The target was the plasmid stabilization system protein ParE from Flavobacterium.

Target sequence: MKEFKLIISRKAENQIEEVFLNYNLISDKVADNFLIQLYNCFNSINKNPTIFQVFKTHFRQVPIKKYPYLVIYSIENKNTIIILSVFHTSRDPSKKLR

Starting minibinder sequence: DEEEVKILKEILNELIEELGKKIENIKNPEELEKAKKLHEKMKKIAKKFASLEDGEVTADSLIFRLNVRYFAFALKKLSQ

Predicted structure:
Amino acid sequence: MKEFKLIISRKAENQIEEVFLNYNLISDKVADNFLIQLYNCFNSINKNPTIFQVFKTHFRQVPIKKYPYLVIYSIENKNTIIILSVFHTSRDPSKKLR
Amino acid sequence: DEEEVKILKEILNELIEELGKKIENIKNPEELEKAKKLHEKMKKIAKKFASLEDGEVTADSLIFRLNVRYFAFALKKLSQ
């Protein structure tokens, strides 16, 4: 089984933190489950990084189960996965980079 | 960062101690219950990640960092 090195970009880390803090204002359980689903999403990407939908030429996107967010990532150097952003599914592309 | 996890563990220990002291002086029953629940969660997270080491950013190190930052935020809100 191939193992990829998974790197989380600073932008993605900040986005995840904002989402997590916002969910904690609503419910600790909802926020904790968001992290569980995010972790499962990262594991799925690491297991099979080429099976998910291509977003623009070399970027890929994976929905976070039960949450309205996409994980945007790329595959670099044959063995590295870079998590680039976590983006709300209902927003248009101009809002992805906020 | 090479020492980020070590620093986060030190911060969490400080938050646990600070909240423990604040709990002794909370008179409002609702506020006290919220503070006690937060305090127990801080201790659970400290225990869960006690063996976490510095190194590359992993899902575990990210989750630990996010929880510590949330605890700092939540403790500030109790002070307001």

Nothing here rests on a binding experiment, as every structure and outcome was predicted.

The first step made Glu56Pro and Arg65Lys in the binder, and the modelled interaction was essentially unchanged. In the loop before helix 3, proline gave up the salt bridge from Glu56 to target Lys5, while in the helix lysine kept the positive charge and the bridge to target Glu13. Binder Ile63 also lost touch with target Tyr39. The starting design remained the reference, the design on which further edits were made.

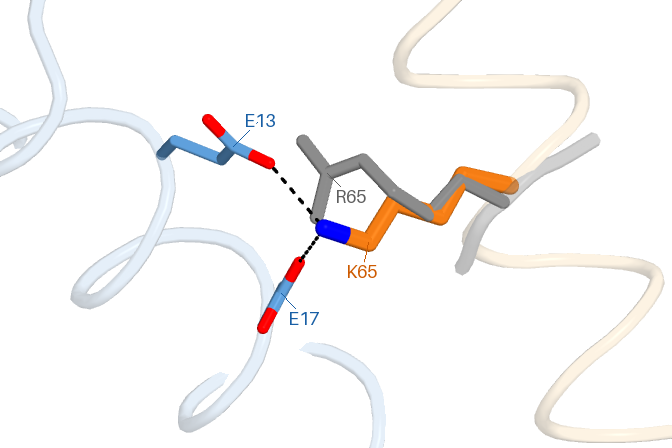
Arg65Lys beside target Glu13 and Glu17, with the old side chain in gray, the new one in orange and target residues in blue. Only one of the repeated predictions is pictured each time, with dashes for its possible hydrogen bonds; the text follows the consensus of the predictions, so the two can differ.

Lys41Asn with Arg65His scored below the reference. Lys41, in binder helix 2, had paired with target Asp32, and Arg65 with target Glu13. Neither replacement carries a dependable positive charge, which probably mattered opposite these acidic residues, but the variant could not be placed reliably on the target.

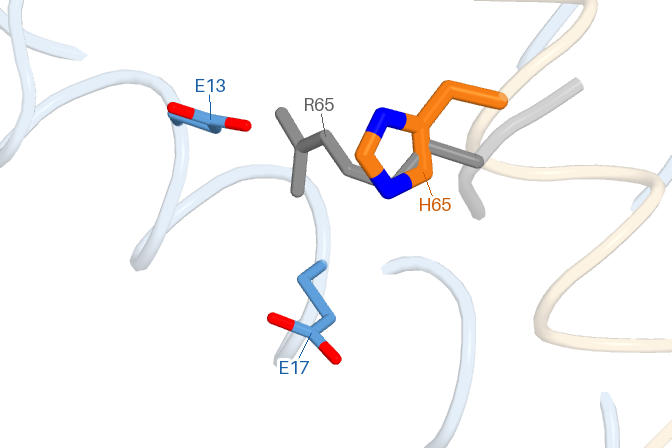
Arg65His near target Glu13 and Glu17.

Next came Ala59Gly and Tyr70Asn, both in helix 3, and the modelled interaction got stronger. Ala59 had rested against target Tyr39, whereas Gly59 made a main-chain hydrogen bond with Leu6 in the target's strand. Tyr70 had covered target Phe20, Leu21 and Asn24 and hydrogen-bonded to Asp28; the smaller asparagine stayed against Phe20 and bonded to Asn24. Binder Lys48, Glu56 and Val57 gained packing against target Tyr39, Ile7 and Ile8 respectively, while binder Leu66 left target Glu17. This suggested that the binder had settled differently, though neither edit could be credited alone. The variant became the reference.

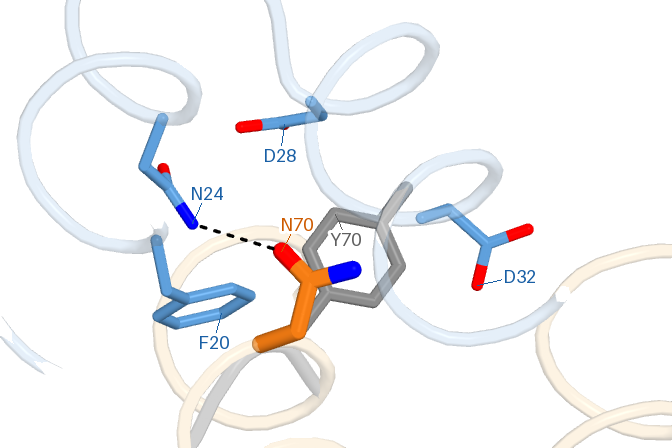
Tyr70Asn among target Phe20, Asn24, Asp28 and Asp32, with the old binder superimposed on the new pose.

The calculation strongly disfavored Lys41Phe with Leu62Ile. Phenylalanine could not replace the lysine's salt bridge to target Asp32. Leu62, in helix 3, had nestled against target Ile8 and Ile16, where a side chain branching closer to the backbone may have fitted less well. No trustworthy pose emerged to check either idea.

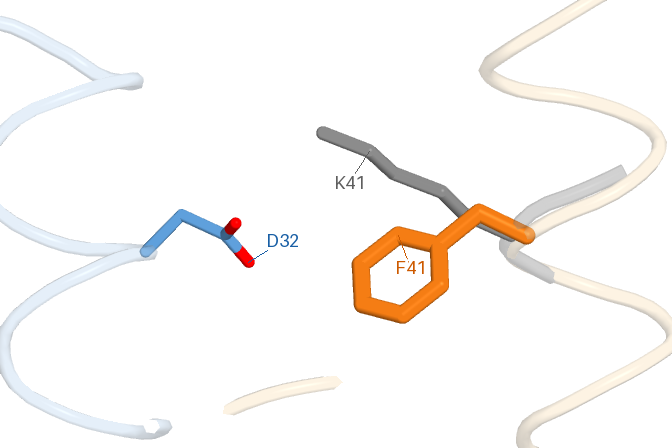
Lys41Phe opposite target Asp32, with the variant overlaid on the reference pose.

Val57Ser and Lys77Glu together scored far below the reference. In the binder's loop, Val57 had made a main-chain hydrogen bond with target Ile8 and lain against Ile8 and Glu13, and serine offers much less nonpolar surface. Near the end of helix 3, glutamate reversed a charge that had paired with target Asp28. Repulsion there seemed likely, although the new contacts were uncertain.

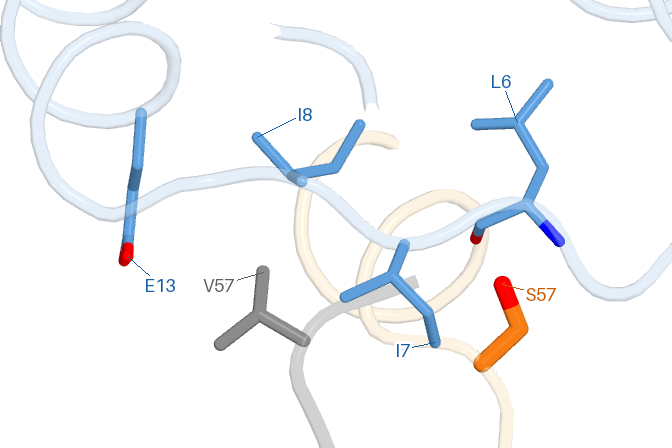
Val57Ser near target Leu6, Ile7, Ile8 and Glu13, with the variant overlaid on the reference pose.

With Lys41Leu and Ile63Val, the predicted interaction became much weaker. The charge facing target Asp32 was again removed, and valine shortened a helix 3 side chain that had reached target Leu38, Tyr39 and Phe42. That may have left a hydrophobic patch underfilled, but the complex was too poorly defined to show it.

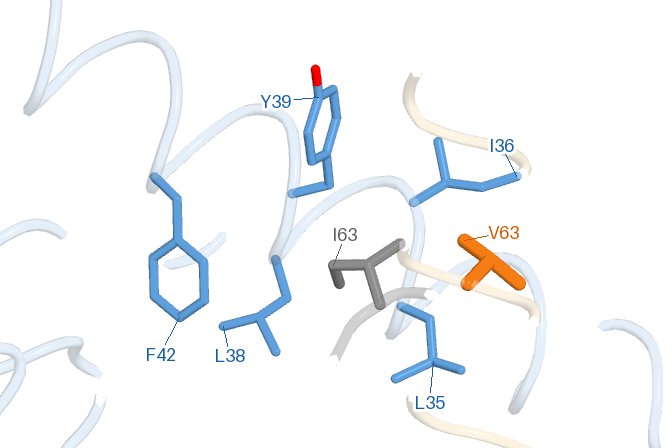
Ile63Val facing target Leu35, Ile36, Leu38, Tyr39 and Phe42.

Pairing Val57Leu with Arg65Gln was heavily disfavored by the calculation and gave no settled pose. Leucine kept position 57 hydrophobic but changed its size and branching beside target Ile8. Neutral glutamine could not reproduce the salt bridges that Arg65 made to target Glu13 and Glu17 in this reference. Either change could have been responsible.

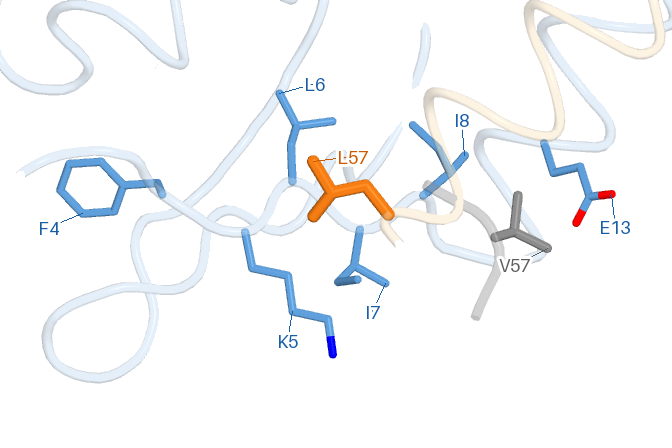
Val57Leu beside target Phe4 through Ile8 and Glu13, with the variant superimposed on the reference pose.

The following step, Arg65Glu with Leu66Val, greatly weakened the modelled interaction. An acid now stood where arginine had engaged target Glu13 and Glu17, and valine offered less reach than the leucine that had touched target Phe20 and Leu35. Repulsion and poorer packing were both plausible, though the binder's placement was unreliable.

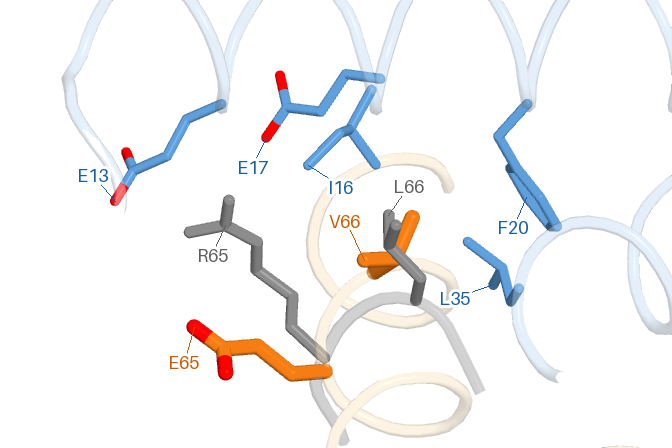
Arg65Glu and Leu66Val with target Glu13, Ile16, Glu17, Phe20 and Leu35.

Ile63Val was then combined with Phe73Leu, and the pair scored below the reference. Both edits trimmed helix 3 side chains, one from the patch around target Tyr39 and the other from beside target Asp28. No convincing pose resulted. The drop was milder than when Ile63Val accompanied Lys41Leu, hinting that the lysine edit had added to that earlier loss.

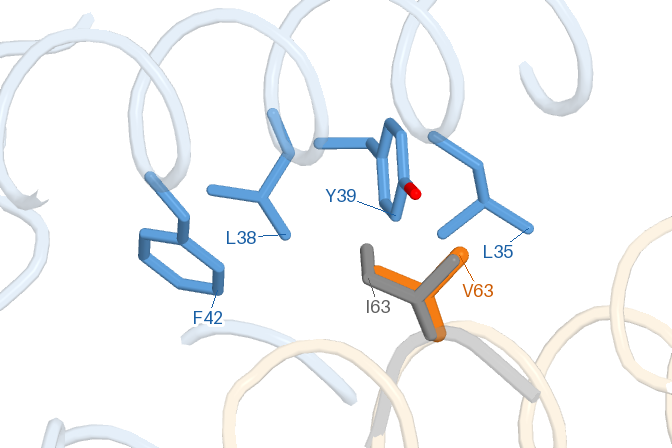
Ile63Val near target Leu35, Leu38, Tyr39 and Phe42.

For Val57Ser with Arg69His, the computed interaction was weaker. Besides thinning the loop's nonpolar surface at target Ile8, this step replaced a helix 3 arginine that had paired with target Glu17. Histidine is shorter and mostly neutral, so it probably could not keep that bridge, but the geometry remained unresolved.

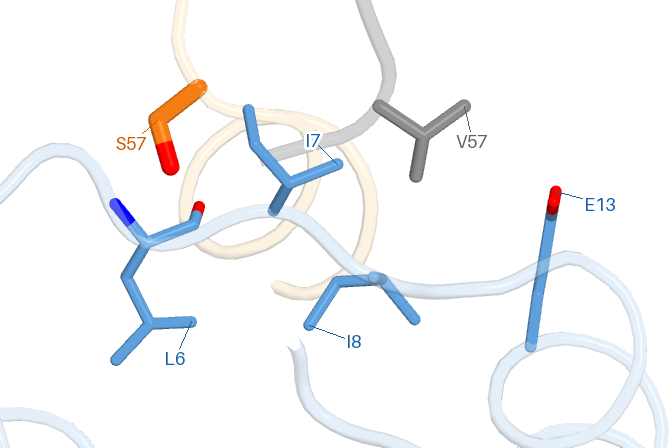
Val57Ser overlaid on the reference pose, alongside target Leu6, Ile7, Ile8 and Glu13.

Asp60Glu and Arg69Asn scored far below the reference. Asp60, early in helix 3, had only grazed target Tyr39, so the loss of the charge facing target Glu17 was the more obvious suspect. Without a dependable model of the complex, however, a penalty from the longer glutamate could not be excluded.

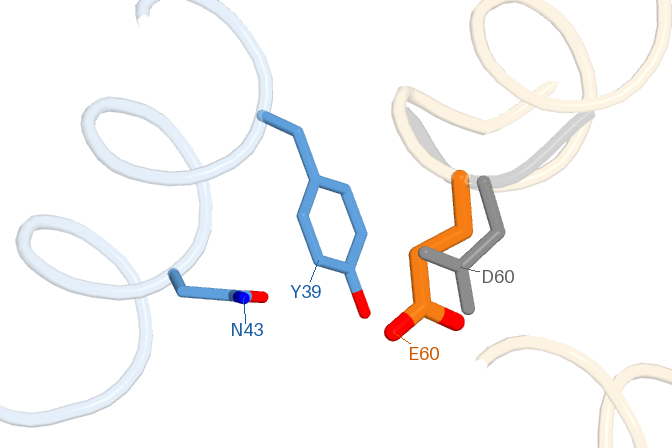
Asp60Glu next to target Tyr39 and Asn43.

Glu56Gly together with Asn70Glu left the predicted interaction much weaker and the pose in doubt. Glycine removed the side chain that had met target Lys5 and Ile7, and may have loosened the loop. At position 70, an amide that had touched target Phe20 and hydrogen-bonded to Asn24 became an acid, probably an awkward neighbour for target Asp28 and Asp32.

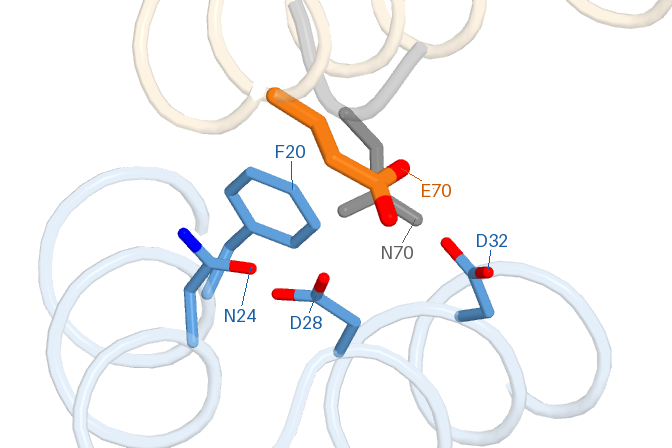
Asn70Glu among target Phe20, Asn24, Asp28 and Asp32.

The calculation sharply disfavored Leu62Glu with Arg65Lys and found no secure placement for the variant. Lysine had kept the bridge to target Glu13 in the first step, albeit before Arg65 also engaged target Glu17. Suspicion therefore fell mainly on Leu62Glu, since burying a carboxylate against target Ile8 and Ile16 would be costly.

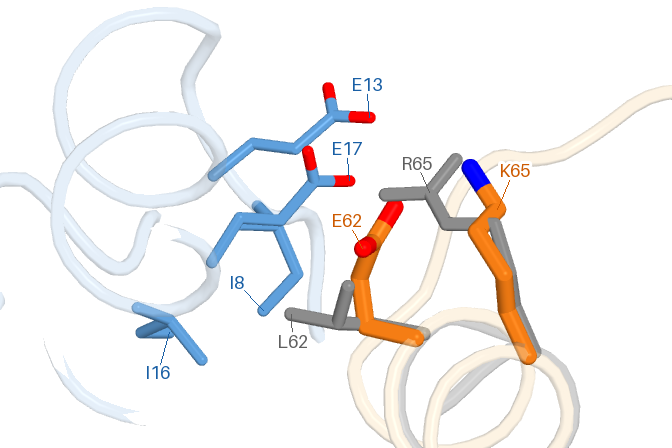
Leu62Glu and Arg65Lys with target Ile8, Glu13, Ile16 and Glu17, the variant overlaid on the reference pose.

Gly59Ala and Lys77Arg followed, and the modelled interaction got much stronger. The restored alanine kept the main-chain bond to target Leu6, which evidently did not require glycine, and added packing against Leu6 and Phe42. Arg77 retained the salt bridge to target Asp28, lay against that residue, and hydrogen-bonded to both the side chain and backbone of target Asn24, as its broad guanidinium group allows. Elsewhere, binder Thr58 met target Lys5, binder Asp60 bonded to target Tyr39 and binder Arg69 reached target Phe20, while binder Glu56 left target Ile7. Both edits entered the new reference, their separate contributions unknown.

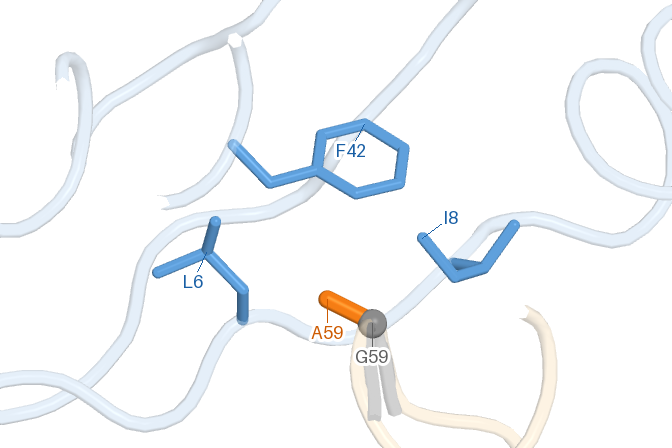
Gly59Ala beside target Leu6, Ile8 and Phe42.

Arg65Tyr with Asn67Ile, both in helix 3, scored far below this reference. Tyrosine lost the salt bridges to target Glu13 and Glu17 and merely brushed Glu17. Asn67 had only skimmed target Asp32 and Leu35, and isoleucine did no more than skim Leu35. Binder Phe49 and Val57 also came away from target Tyr39 and Glu13 respectively. The lost charge pairing seemed the likeliest cause.

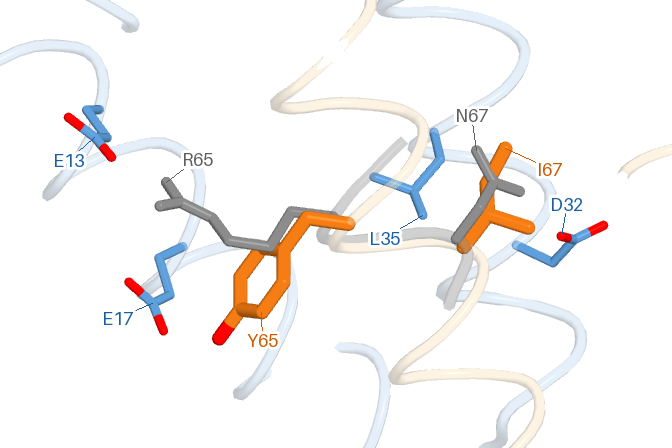
Arg65Tyr and Asn67Ile with target Glu13, Glu17, Asp32 and Leu35.

Glu4Arg in helix 1 and Lys76Ala in helix 3 scored about level with the reference. Neither position had a lasting contact with the target before or after, which fitted that result. Binder Glu56 regained its packing against target Ile7, but the edits were not kept.

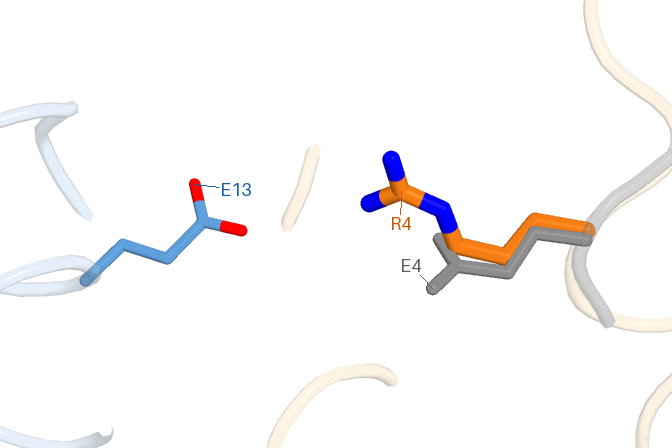
Glu4Arg, with target Glu13 also drawn.

After Thr58Ile and Phe73Leu, the computed interaction was far weaker. Thr58, in the loop, had leaned on target Lys5, whereas isoleucine made only glancing contact with Leu6, Ile7 and Ile8. Its binder neighbour Val57 lost the main-chain bond to target Ile8 and its packing against Ile8 and Glu13, although binder Leu62 picked up Glu13. Leu73 held none of the ring's contacts with target Phe20 and Asn24. Both ends of the interface thus appeared to have loosened.

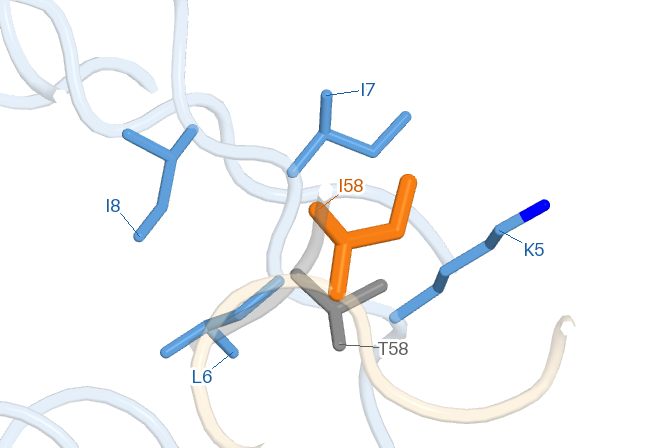
Thr58Ile along target Lys5, Leu6, Ile7 and Ile8.

Ile63Met with Asn67Phe was favored by the calculation. The longer, flexible methionine kept target Leu38, Tyr39 and Phe42 and extended to Leu35. Phenylalanine turned a marginal position into a hydrophobic contact with target Leu35 and Ile36. Packing against target Glu13 passed from binder Val57 to Leu62. Fuller coverage of the target's nonpolar helix face probably explained the gain, and both edits were kept.

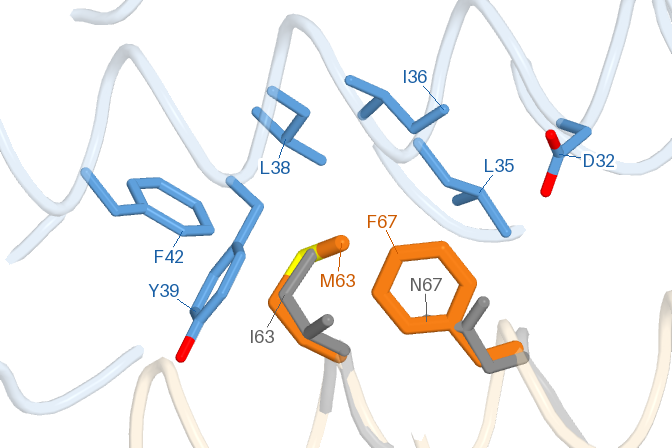
Ile63Met and Asn67Phe against target Asp32, Leu35, Ile36, Leu38, Tyr39 and Phe42.

That design was the best of the run and scored far above the start, with a confidently predicted interface. It carried Ile63Met, Asn67Phe, Tyr70Asn and Lys77Arg, position 59 having returned to alanine.

Final sequence: DEEEVKILKEILNELIEELGKKIENIKNPEELEKAKKLHEKMKKIAKKFASLEDGEVTADSLMFRLFVRNFAFALKRLSQ

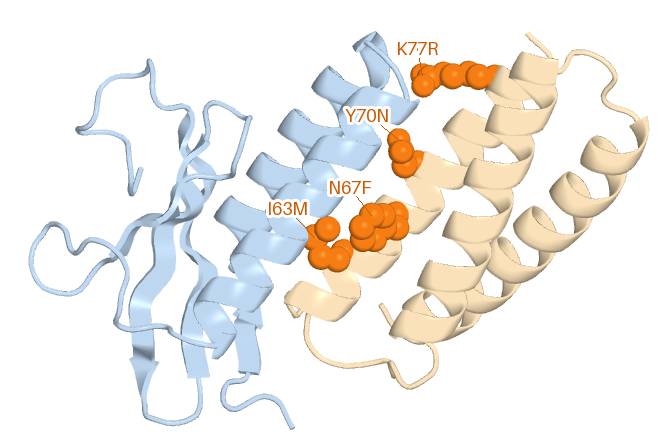
The whole final complex, with the target in pale blue, the binder in pale orange and side chains that differ from the start as orange spheres.

Because the edits came in pairs, the preferences of individual positions remained inferences. The predictions favored a binder whose helix 3 presented a well-filled hydrophobic face: Ala59 against target Leu6 and Phe42, Leu62 against Ile8 and Ile16, Leu66 against Phe20 and Leu35, and Met63 and Phe67 across the patch from Leu35 to Phe42. An aromatic Phe73 covered target Phe20, Leu21 and Asn24. At the target's strand, the favored arrangement kept binder Val57 and Thr58, with main-chain hydrogen bonds from positions 57 and 59 to target Ile8 and Leu6.

Around that core, the calculation preferred positive side chains facing the target's acids: Lys41 at Asp32, Arg65 at Glu13, and Arg77 at Asp28, where it also bonded to Asn24. Binder Arg69 was best retained too, although it ended against target Phe20 without its earlier bridge to Glu17. A small neutral amide suited position 70, while binder positions 4 and 76 tolerated change. The predictions generally went against pairs that removed or reversed those interface positive charges, put an acid at 62 or 70, shortened the hydrophobic side chains at 63, 66 or 73, or reshaped the loop at 57 and 58.